# A nanobody against a peptidase M15C domain-containing protein

The starting design is a 118-residue nanobody that sits with all three CDRs against a peptidase M15C domain-containing protein, on a surface made largely of loops and the end of a helix.

Target sequence: MYKFSNRSLNNLKGVDMKLVDLMTEVLQKSPYDFGIAEGLRTIEKQKEYVRTGKSQTMNSYHLKGKAVDIKVYKDGEVTWDLKYYKEIADLVKRIAAEKGLKITWGGDWKTLVDGPHFQIEK

Starting nanobody: EVQLVESGGGLVQPGGSLTLSCAASGSTSSIYYMAWYRQAPGKKRELVAGINPFGNIFYMDSVKGRFTISRDNAKNSVYLQMNSLRAEDTAVYYCAAGIGFSDVDNYWGQGTLVTVSS

Here is the predicted structure of the unmutated complex.
Amino acid sequence: MYKFSNRSLNNLKGVDMKLVDLMTEVLQKSPYDFGIAEGLRTIEKQKEYVRTGKSQTMNSYHLKGKAVDIKVYKDGEVTWDLKYYKEIADLVKRIAAEKGLKITWGGDWKTLVDGPHFQIEK
Amino acid sequence: EVQLVESGGGLVQPGGSLTLSCAASGSTSSIYYMAWYRQAPGKKRELVAGINPFGNIFYMDSVKGRFTISRDNAKNSVYLQMNSLRAEDTAVYYCAAGIGFSDVDNYWGQGTLVTVSS
């Protein structure tokens, strides 16, 4: 059973508590360890991301604390392979449905696929 | 620690083409963002193109349609295909890599010179 590190807990500060509770339960049941790489983002950091091409919009759910980006570990190392993010996303969707939550996964986007990204809708 | 090594620079005539390559070595597992910057004499270093592991791409306006960035995640390498080169593209080109998803500190290569001249 995986638990969030202190770095991940710090990155969850200011994130919507329903999203925090969801991702905490997902980690406990996950086939892979993962951390929270980012949650609430400042306007200044968002501007930097747009300037460097790391984001395409100034209208990010991260600015509202409604999104998290995860970092998946496989065999003790970070992986960016989308298949691991999809496995975790399938689990996120199942648990979100049980809780009555509407979640969007960036890996489902038709353009600008963002495998690490999860956001909670209104 | 990450080391970046650029190659492929040189002298080319206007309208010509070059391919730049950059290979990352060392502690490469957390590299998320890779990019090409350039710096002409007397000018600030500017972002030319960037790419993340999922293939999301940024280009500066003046190179769109002429330059193509690509990435081989297995080799931790990034490439810049430069076509229809102009005198204004003359610069030292630097490879950069962003460590971690949220980190903005980049590692930098030593640069490779591209000269576009008749």

Residues are numbered sequentially along each chain, not by an antibody scheme. All structures and all effects of sequence changes described here come from computational prediction, not measurement.

The target's Trp80 is a focal point: the nanobody's Tyr32 and Pro53 lie against it, and Ile31 makes a backbone hydrogen bond to it. In CDR2, Phe54 fits among target Leu82, Val113, Gly115 and Pro116, with Asn56 alongside. The nanobody's Tyr33, Phe58 and framework Leu47 cover the target's Thr52 to Lys54 stretch, while CDR3 reaches target Arg7, Lys45, Tyr49 and Asp69.

Every change is in the nanobody. Each mutant is built from, and compared with, the best design so far, which I call the template.

## CDR2, CDR3 and the CDR1 edge

With Asn56Ser + Ser102Tyr, predicted binding is reduced. In the template, Asn56 rests against target Leu112 and hydrogen bonds to the backbone of Val113, while the nanobody's Ser102 makes a backbone hydrogen bond to target Lys45. The mutant cannot be placed reliably, so its contacts are unknown. A serine at 56 may be too short to reach the target backbone, but either change could be responsible.

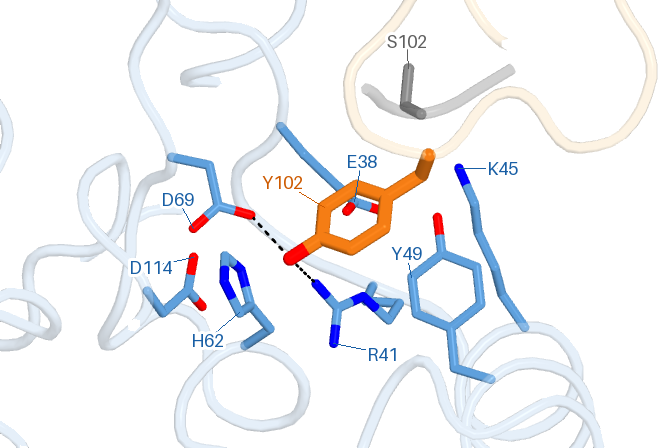
Ser102Tyr, with the old side chain in gray, the new one in orange and target residues, including Lys45, Tyr49 and Asp69, in blue. Throughout, dashed lines are the polar contacts of just the one model drawn; the text goes by what most predictions agree on, which may be fewer bonds.

Tyr33Arg + Ser102Tyr leaves predicted binding essentially unchanged, and the template stays. Arg33 keeps the tyrosine's hydrogen bond to the backbone of target Thr52, but brings a positive charge close to target Lys54. Tyr102 lies against target Arg7 and Ala37 and hydrogen bonds to the arginine, which loses its salt bridge with the nanobody's Asp103. Gains and losses may cancel. That Tyr102 is tolerated here points toward Asn56Ser as the trouble in the previous mutant.

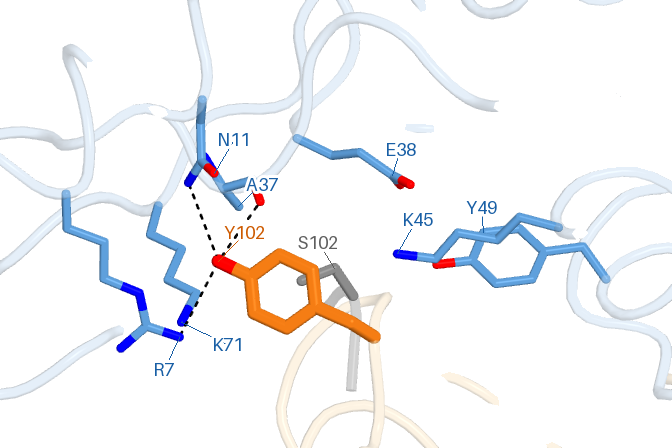
Ser102Tyr among target residues including Arg7, Ala37 and Lys45.

Ser29Asp + Ile57Ser reduces predicted binding. Both original residues are peripheral: Ser29 grazes target Glu77, Val78 and Trp80, and Ile57 just reaches target Gln56. There is no dependable model of the mutant complex. An aspartate might be repelled by Glu77, or losing the isoleucine might loosen CDR2, but such light contacts do not settle it.

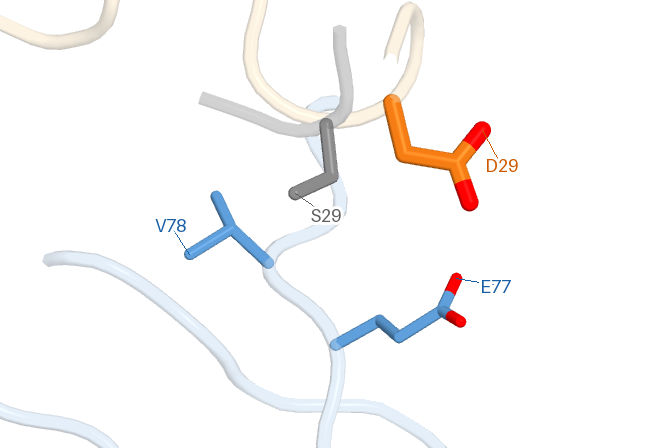
Ser29Asp beside target Glu77 and Val78.

For Ser29His + Tyr33Asn, predicted binding is greatly reduced. The changes put a ring at the CDR1 edge and remove the tyrosine that spans target Thr52 and Lys54, and the nanobody's position becomes uncertain. Arginine can keep the hydrogen bond from position 33, so asparagine may simply lack the reach.

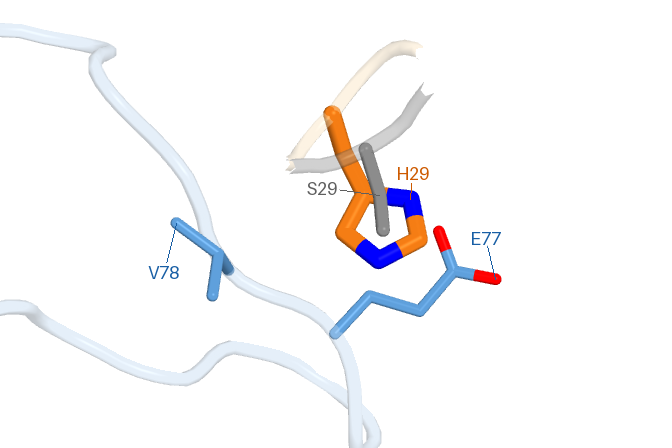
Ser29His, laid onto the template's pose, near target Glu77 and Val78.

## The hydrophobic patch and its surroundings

Phe54Trp + Asp103Asn gives reduced predicted binding. The template's Phe54 fills the patch between target Leu82 and Pro116, and its Asp103 pairs with target Arg7. Without a trustworthy structure of the mutant, two readings remain open: the indole may be too large for the patch, or the neutral amide may be a poor substitute for the charge.

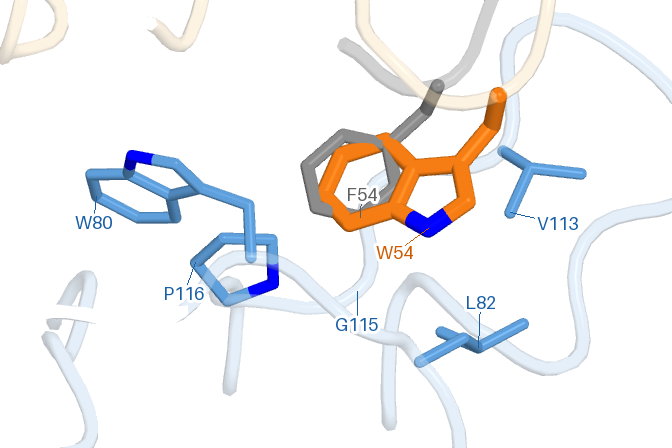
Phe54Trp with target Trp80, Leu82, Val113, Gly115 and Pro116.

Phe54Val + Phe58Tyr reduces predicted binding sharply. The mutant has no well-defined orientation, so I can only reason from the template. Valine would cover much less of the hydrophobic patch than a phenyl ring does, whereas the ring at 58, which lies over target Gly53, merely gains a hydroxyl. I suspect the valine, though the two are not separated.

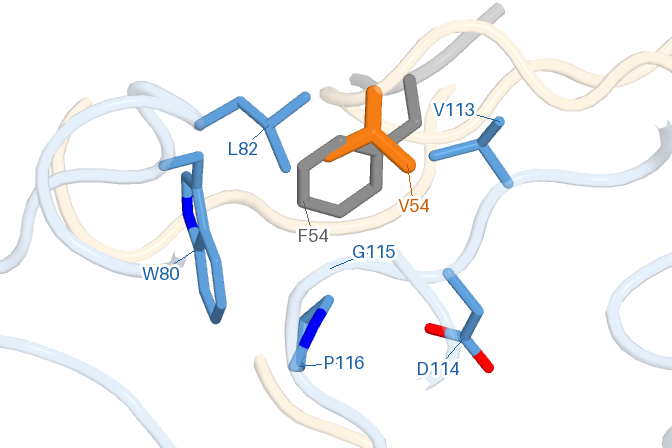
Phe54Val facing target Trp80, Leu82 and the Val113 to Pro116 loop.

With Asn56Trp + Phe101Asn, predicted binding is again greatly reduced. A bulky indole replaces the small amide that bonds to the backbone of target Val113. CDR3 also loses the ring of Phe101, a residue that leans on target Asp69 and makes a backbone hydrogen bond to Tyr49. Crowding at one site or lost packing at the other could explain why no convincing complex emerges.

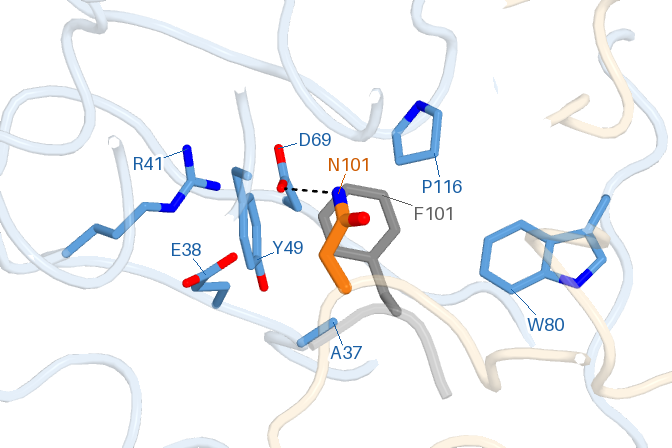
Phe101Asn amid target residues including Tyr49, Asp69 and Trp80.

Asn56Val + Asp103His also brings a large reduction in predicted binding. Valine cannot make a side-chain hydrogen bond to target Val113, and histidine offers no negative charge to target Arg7. The mutant's own contacts are unresolved. Every replacement of Asn56 has now accompanied a loss, although always with another change.

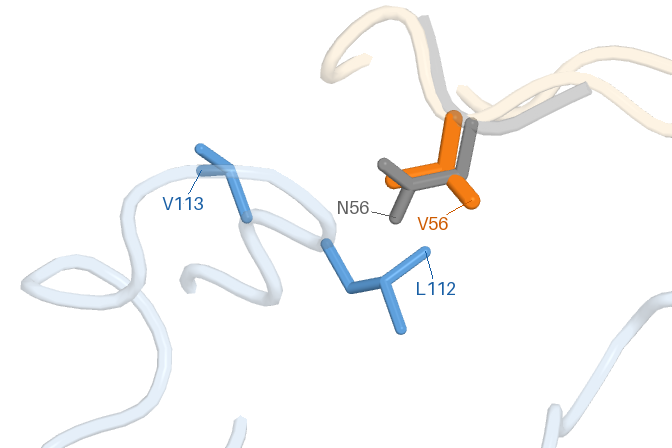
Asn56Val next to target Leu112 and Val113.

## CDR1 and CDR3 around the target's Trp80

After Ser30Tyr + Ser102Tyr, predicted binding is about unchanged, and neither change is kept. Ser30 only brushes target Trp80, whereas Tyr30 settles against Val78. Tyr102 gives up the backbone hydrogen bond to target Lys45 and merely skims that residue and Tyr49. Once more the nanobody's Asp103 loses its salt bridge to target Arg7, so the added CDR1 packing may just offset a looser CDR3.

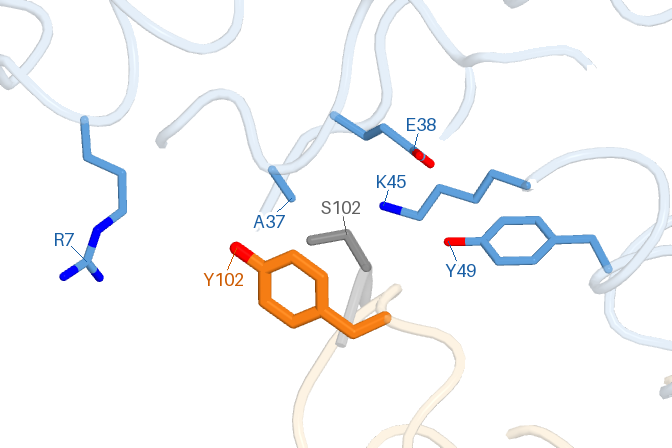
Ser102Tyr with target Arg7, Ala37, Glu38, Lys45 and Tyr49.

Tyr33Ser + Phe54Leu strongly reduces predicted binding. Both template rings go, one from target Thr52 and Lys54 and the other from the hydrophobic patch, and the docking becomes unreliable. Serine is probably too short, and leucine, though hydrophobic, may not replace a flat aromatic face.

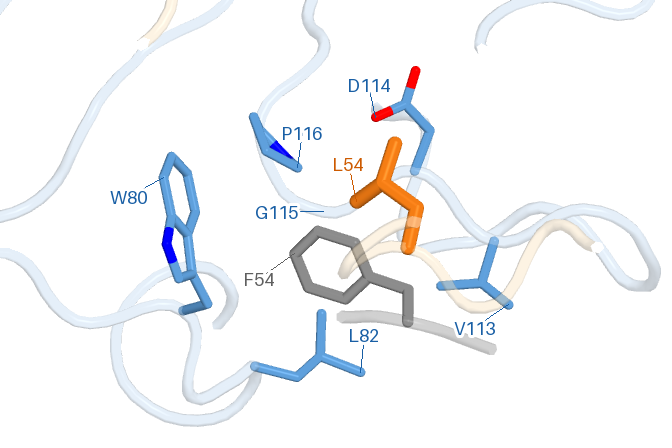
Phe54Leu, superimposed on the template's pose, with target residues including Leu82, Val113 and Pro116.

With Tyr33Arg + Gly100Glu, predicted binding is improved, and this mutant becomes the template. Gly100 has no consistent contact, but Glu100 forms salt bridges with target Arg7 and Lys71 and lies against Lys71 and Trp80. Arg33 runs alongside target Lys54 despite the like charge, without the tyrosine's bond to Thr52.

The neighbours adjust too. The nanobody's Ser29 now meets target Glu77, its Ser102 gains a backbone hydrogen bond to target Lys54, and its Asp103 leaves target Arg7 for Lys45. Since Tyr33Arg brought no gain in its earlier pairing, the likeliest explanation is that Glu100 supplies a carboxylate to a basic part of the target.

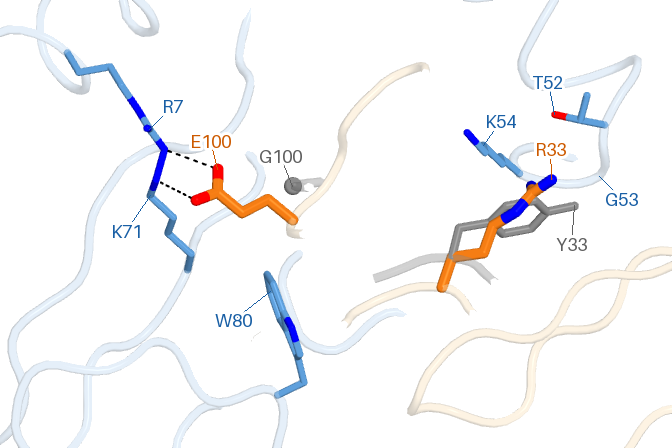
Tyr33Arg and Gly100Glu with target residues including Arg7, Lys54, Lys71 and Trp80.

On this template, Ser29Phe + Arg33Ser greatly reduces predicted binding. Ser29 now hydrogen bonds to target Glu77, which a phenyl ring cannot do, and a serine at 33 would hardly reach along target Lys54. The mutant's placement is doubtful, but the result fits the earlier losses with short residues at 33.

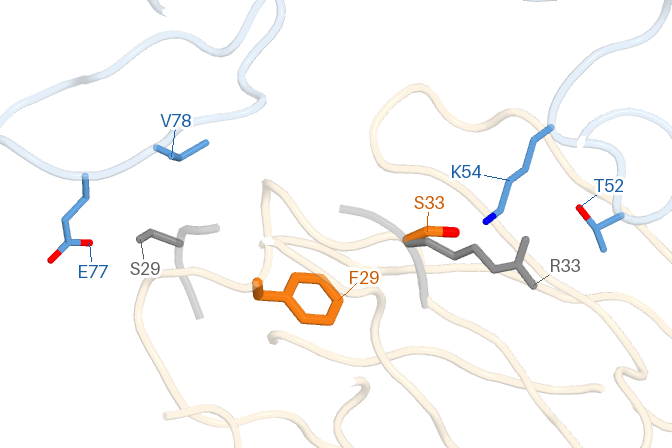
Ser29Phe and Arg33Ser, laid onto the template's pose, with target Thr52, Lys54, Glu77 and Val78.

Ser29Ile + Ser30Asn leaves predicted binding much reduced. The template's serines hold the target's Glu77 to Trp80 loop, Ser29 by bonding to Glu77 and Ser30 through a backbone hydrogen bond to Trp80. No reliable arrangement is found for the mutant. Perhaps this close approach needs the hydroxyl at 29, or has little room for a branched side chain there.

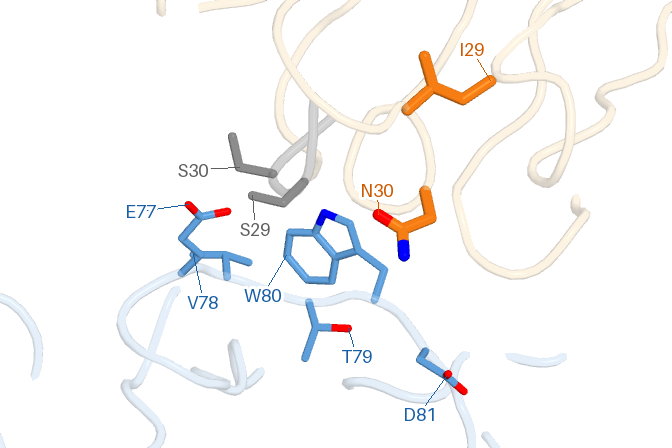
Ser29Ile and Ser30Asn, overlaid on the template's pose, along target Glu77 to Asp81.

## CDR2 and its neighbours along the target's loops

For Ile31Arg + Phe58Arg, the reduction in predicted binding is large. Ile31 provides a backbone hydrogen bond to target Trp80, and Phe58 covers target Thr52 and Gly53. Where the arginines end up is unclear. They replace hydrophobic side chains and add positive charge against an already basic site, and either effect could be costly.

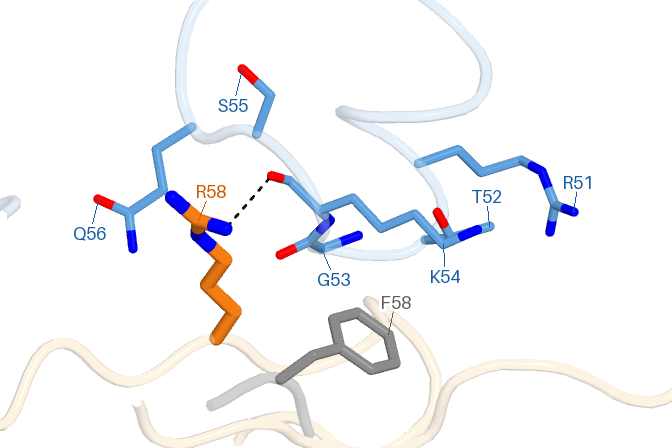
Phe58Arg beside the target stretch from Arg51 to Gln56.

Phe54Tyr + Ile57Pro improves predicted binding, and both changes join the template. Tyr54 keeps the phenylalanine's contacts with target Trp80, Leu82, Gly115 and Pro116, adds Val113, and hydrogen bonds to the backbone of Trp80. The hydroxyl thus seems to find a polar partner while the ring stays in its patch. Like the isoleucine, Pro57 makes no lasting contact, though it could help by stiffening CDR2. In CDR3, Asp103 gains a backbone hydrogen bond to target Lys54, while Glu100 loses its salt bridge to target Arg7.

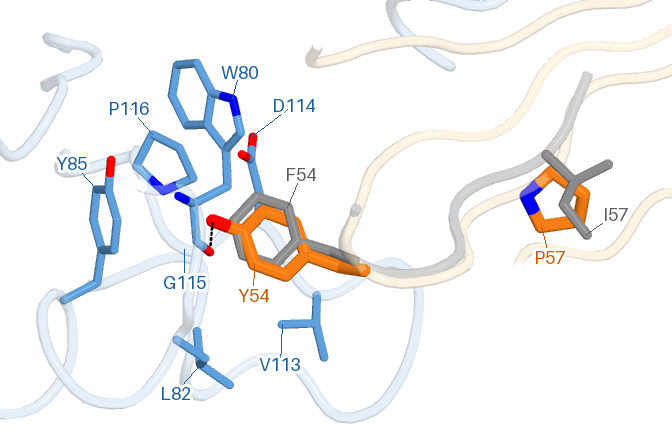
Phe54Tyr and Ile57Pro with target residues including Trp80, Leu82, Val113 and Pro116.

With Arg33Glu + Phe101Leu, predicted binding is reduced. Glu33 forms the expected salt bridge with target Lys54, but lacks the hydrogen bond to the Thr52 backbone that Arg33 makes in this template. Leu101 retains target Ala37, Asp69 and Trp80 but no longer reaches Pro116. Although the nanobody's Ser30 gains a backbone bond to target Trp80, Ile31 loses its own, and Ser29 and Leu47 lose their packing against target Glu77 and Thr52, respectively. Matching one charge apparently does not pay for a poorer overall fit.

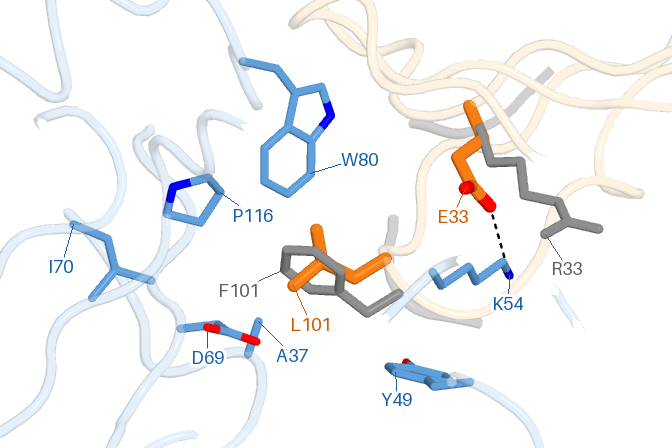
Arg33Glu and Phe101Leu with target residues including Lys54, Asp69, Trp80 and Pro116.

Ser30Asp + Tyr54Phe reduces predicted binding as well. Asp30, like the serine, only grazes target Val78 and Trp80. Phe54 still meets target Leu82, Gly115 and Pro116, but loses the hydrogen bond and the packing against Trp80 and Val113. Because Pro57 remains, this supports a role for the tyrosine hydroxyl in the earlier gain, although a cost from Asp30 cannot be excluded.

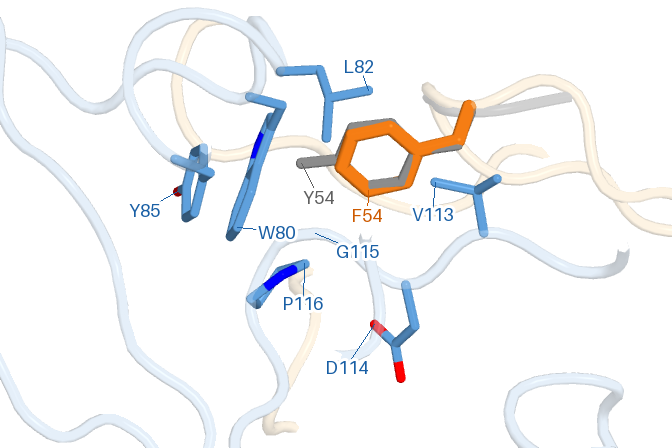
Tyr54Phe among target residues including Trp80, Leu82, Val113 and Pro116.

Ser30Thr + Pro53Leu gives greatly reduced predicted binding. The template's Ser30 is only lightly engaged, whereas its Pro53 sits directly against target Trp80. Leucine could disturb both that contact and the shape of CDR2, but the mutant complex is too uncertain to confirm this or to clear the threonine.

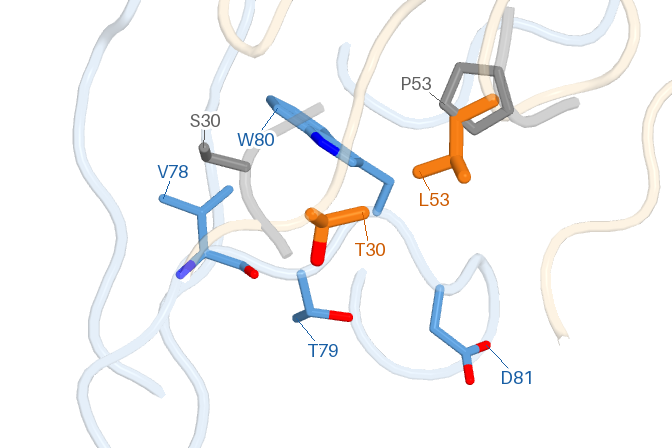
Ser30Thr and Pro53Leu, laid onto the template's pose, beside target Val78 to Asp81.

## The interface as a whole

The best design carries Tyr33Arg + Phe54Tyr + Ile57Pro + Gly100Glu. Its predicted binding is greatly improved over the start, and its interface is modelled with moderate confidence.

Final nanobody: EVQLVESGGGLVQPGGSLTLSCAASGSTSSIYRMAWYRQAPGKKRELVAGINPYGNPFYMDSVKGRFTISRDNAKNSVYLQMNSLRAEDTAVYYCAAGIEFSDVDNYWGQGTLVTVSS

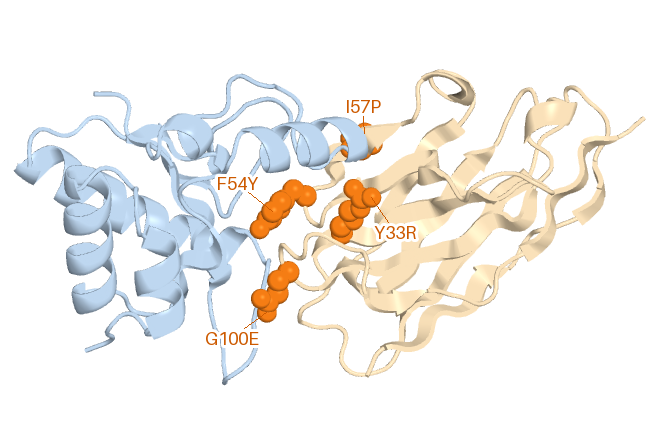
The final complex, with the target in pale blue, the nanobody in pale orange and the side chains that differ from the start as orange spheres.

The predictions favor a binder that surrounds the target's Trp80, here using Ile31, Tyr32, Pro53, Tyr54, Glu100 and Phe101. They favor tyrosine at 54, with its ring in the hydrophobic patch and its hydroxyl on the target backbone, and glutamate at 100 facing target Lys71. The binder's Asp103, which ends up in a salt bridge with target Lys45, adds to that acidic character.

Binder position 33 appears to need reach more than a complementary charge, with arginine or tyrosine spanning target Thr52 and Lys54. The favored designs also keep a small hydrogen-bonding serine at 29, asparagine at 56 for the target's Val113 backbone, and phenylalanines at 58 and 101. Proline is accommodated at 57.

Because the changes come in pairs, these preferences are inferences. With that caution, the predictions argue against short side chains at 33, aliphatic or oversized ones at 54, bulk or negative charge at 29, arginines at 31 and 58 together, and giving up the binder's Pro53, Asn56, Phe101 or the charge of Asp103.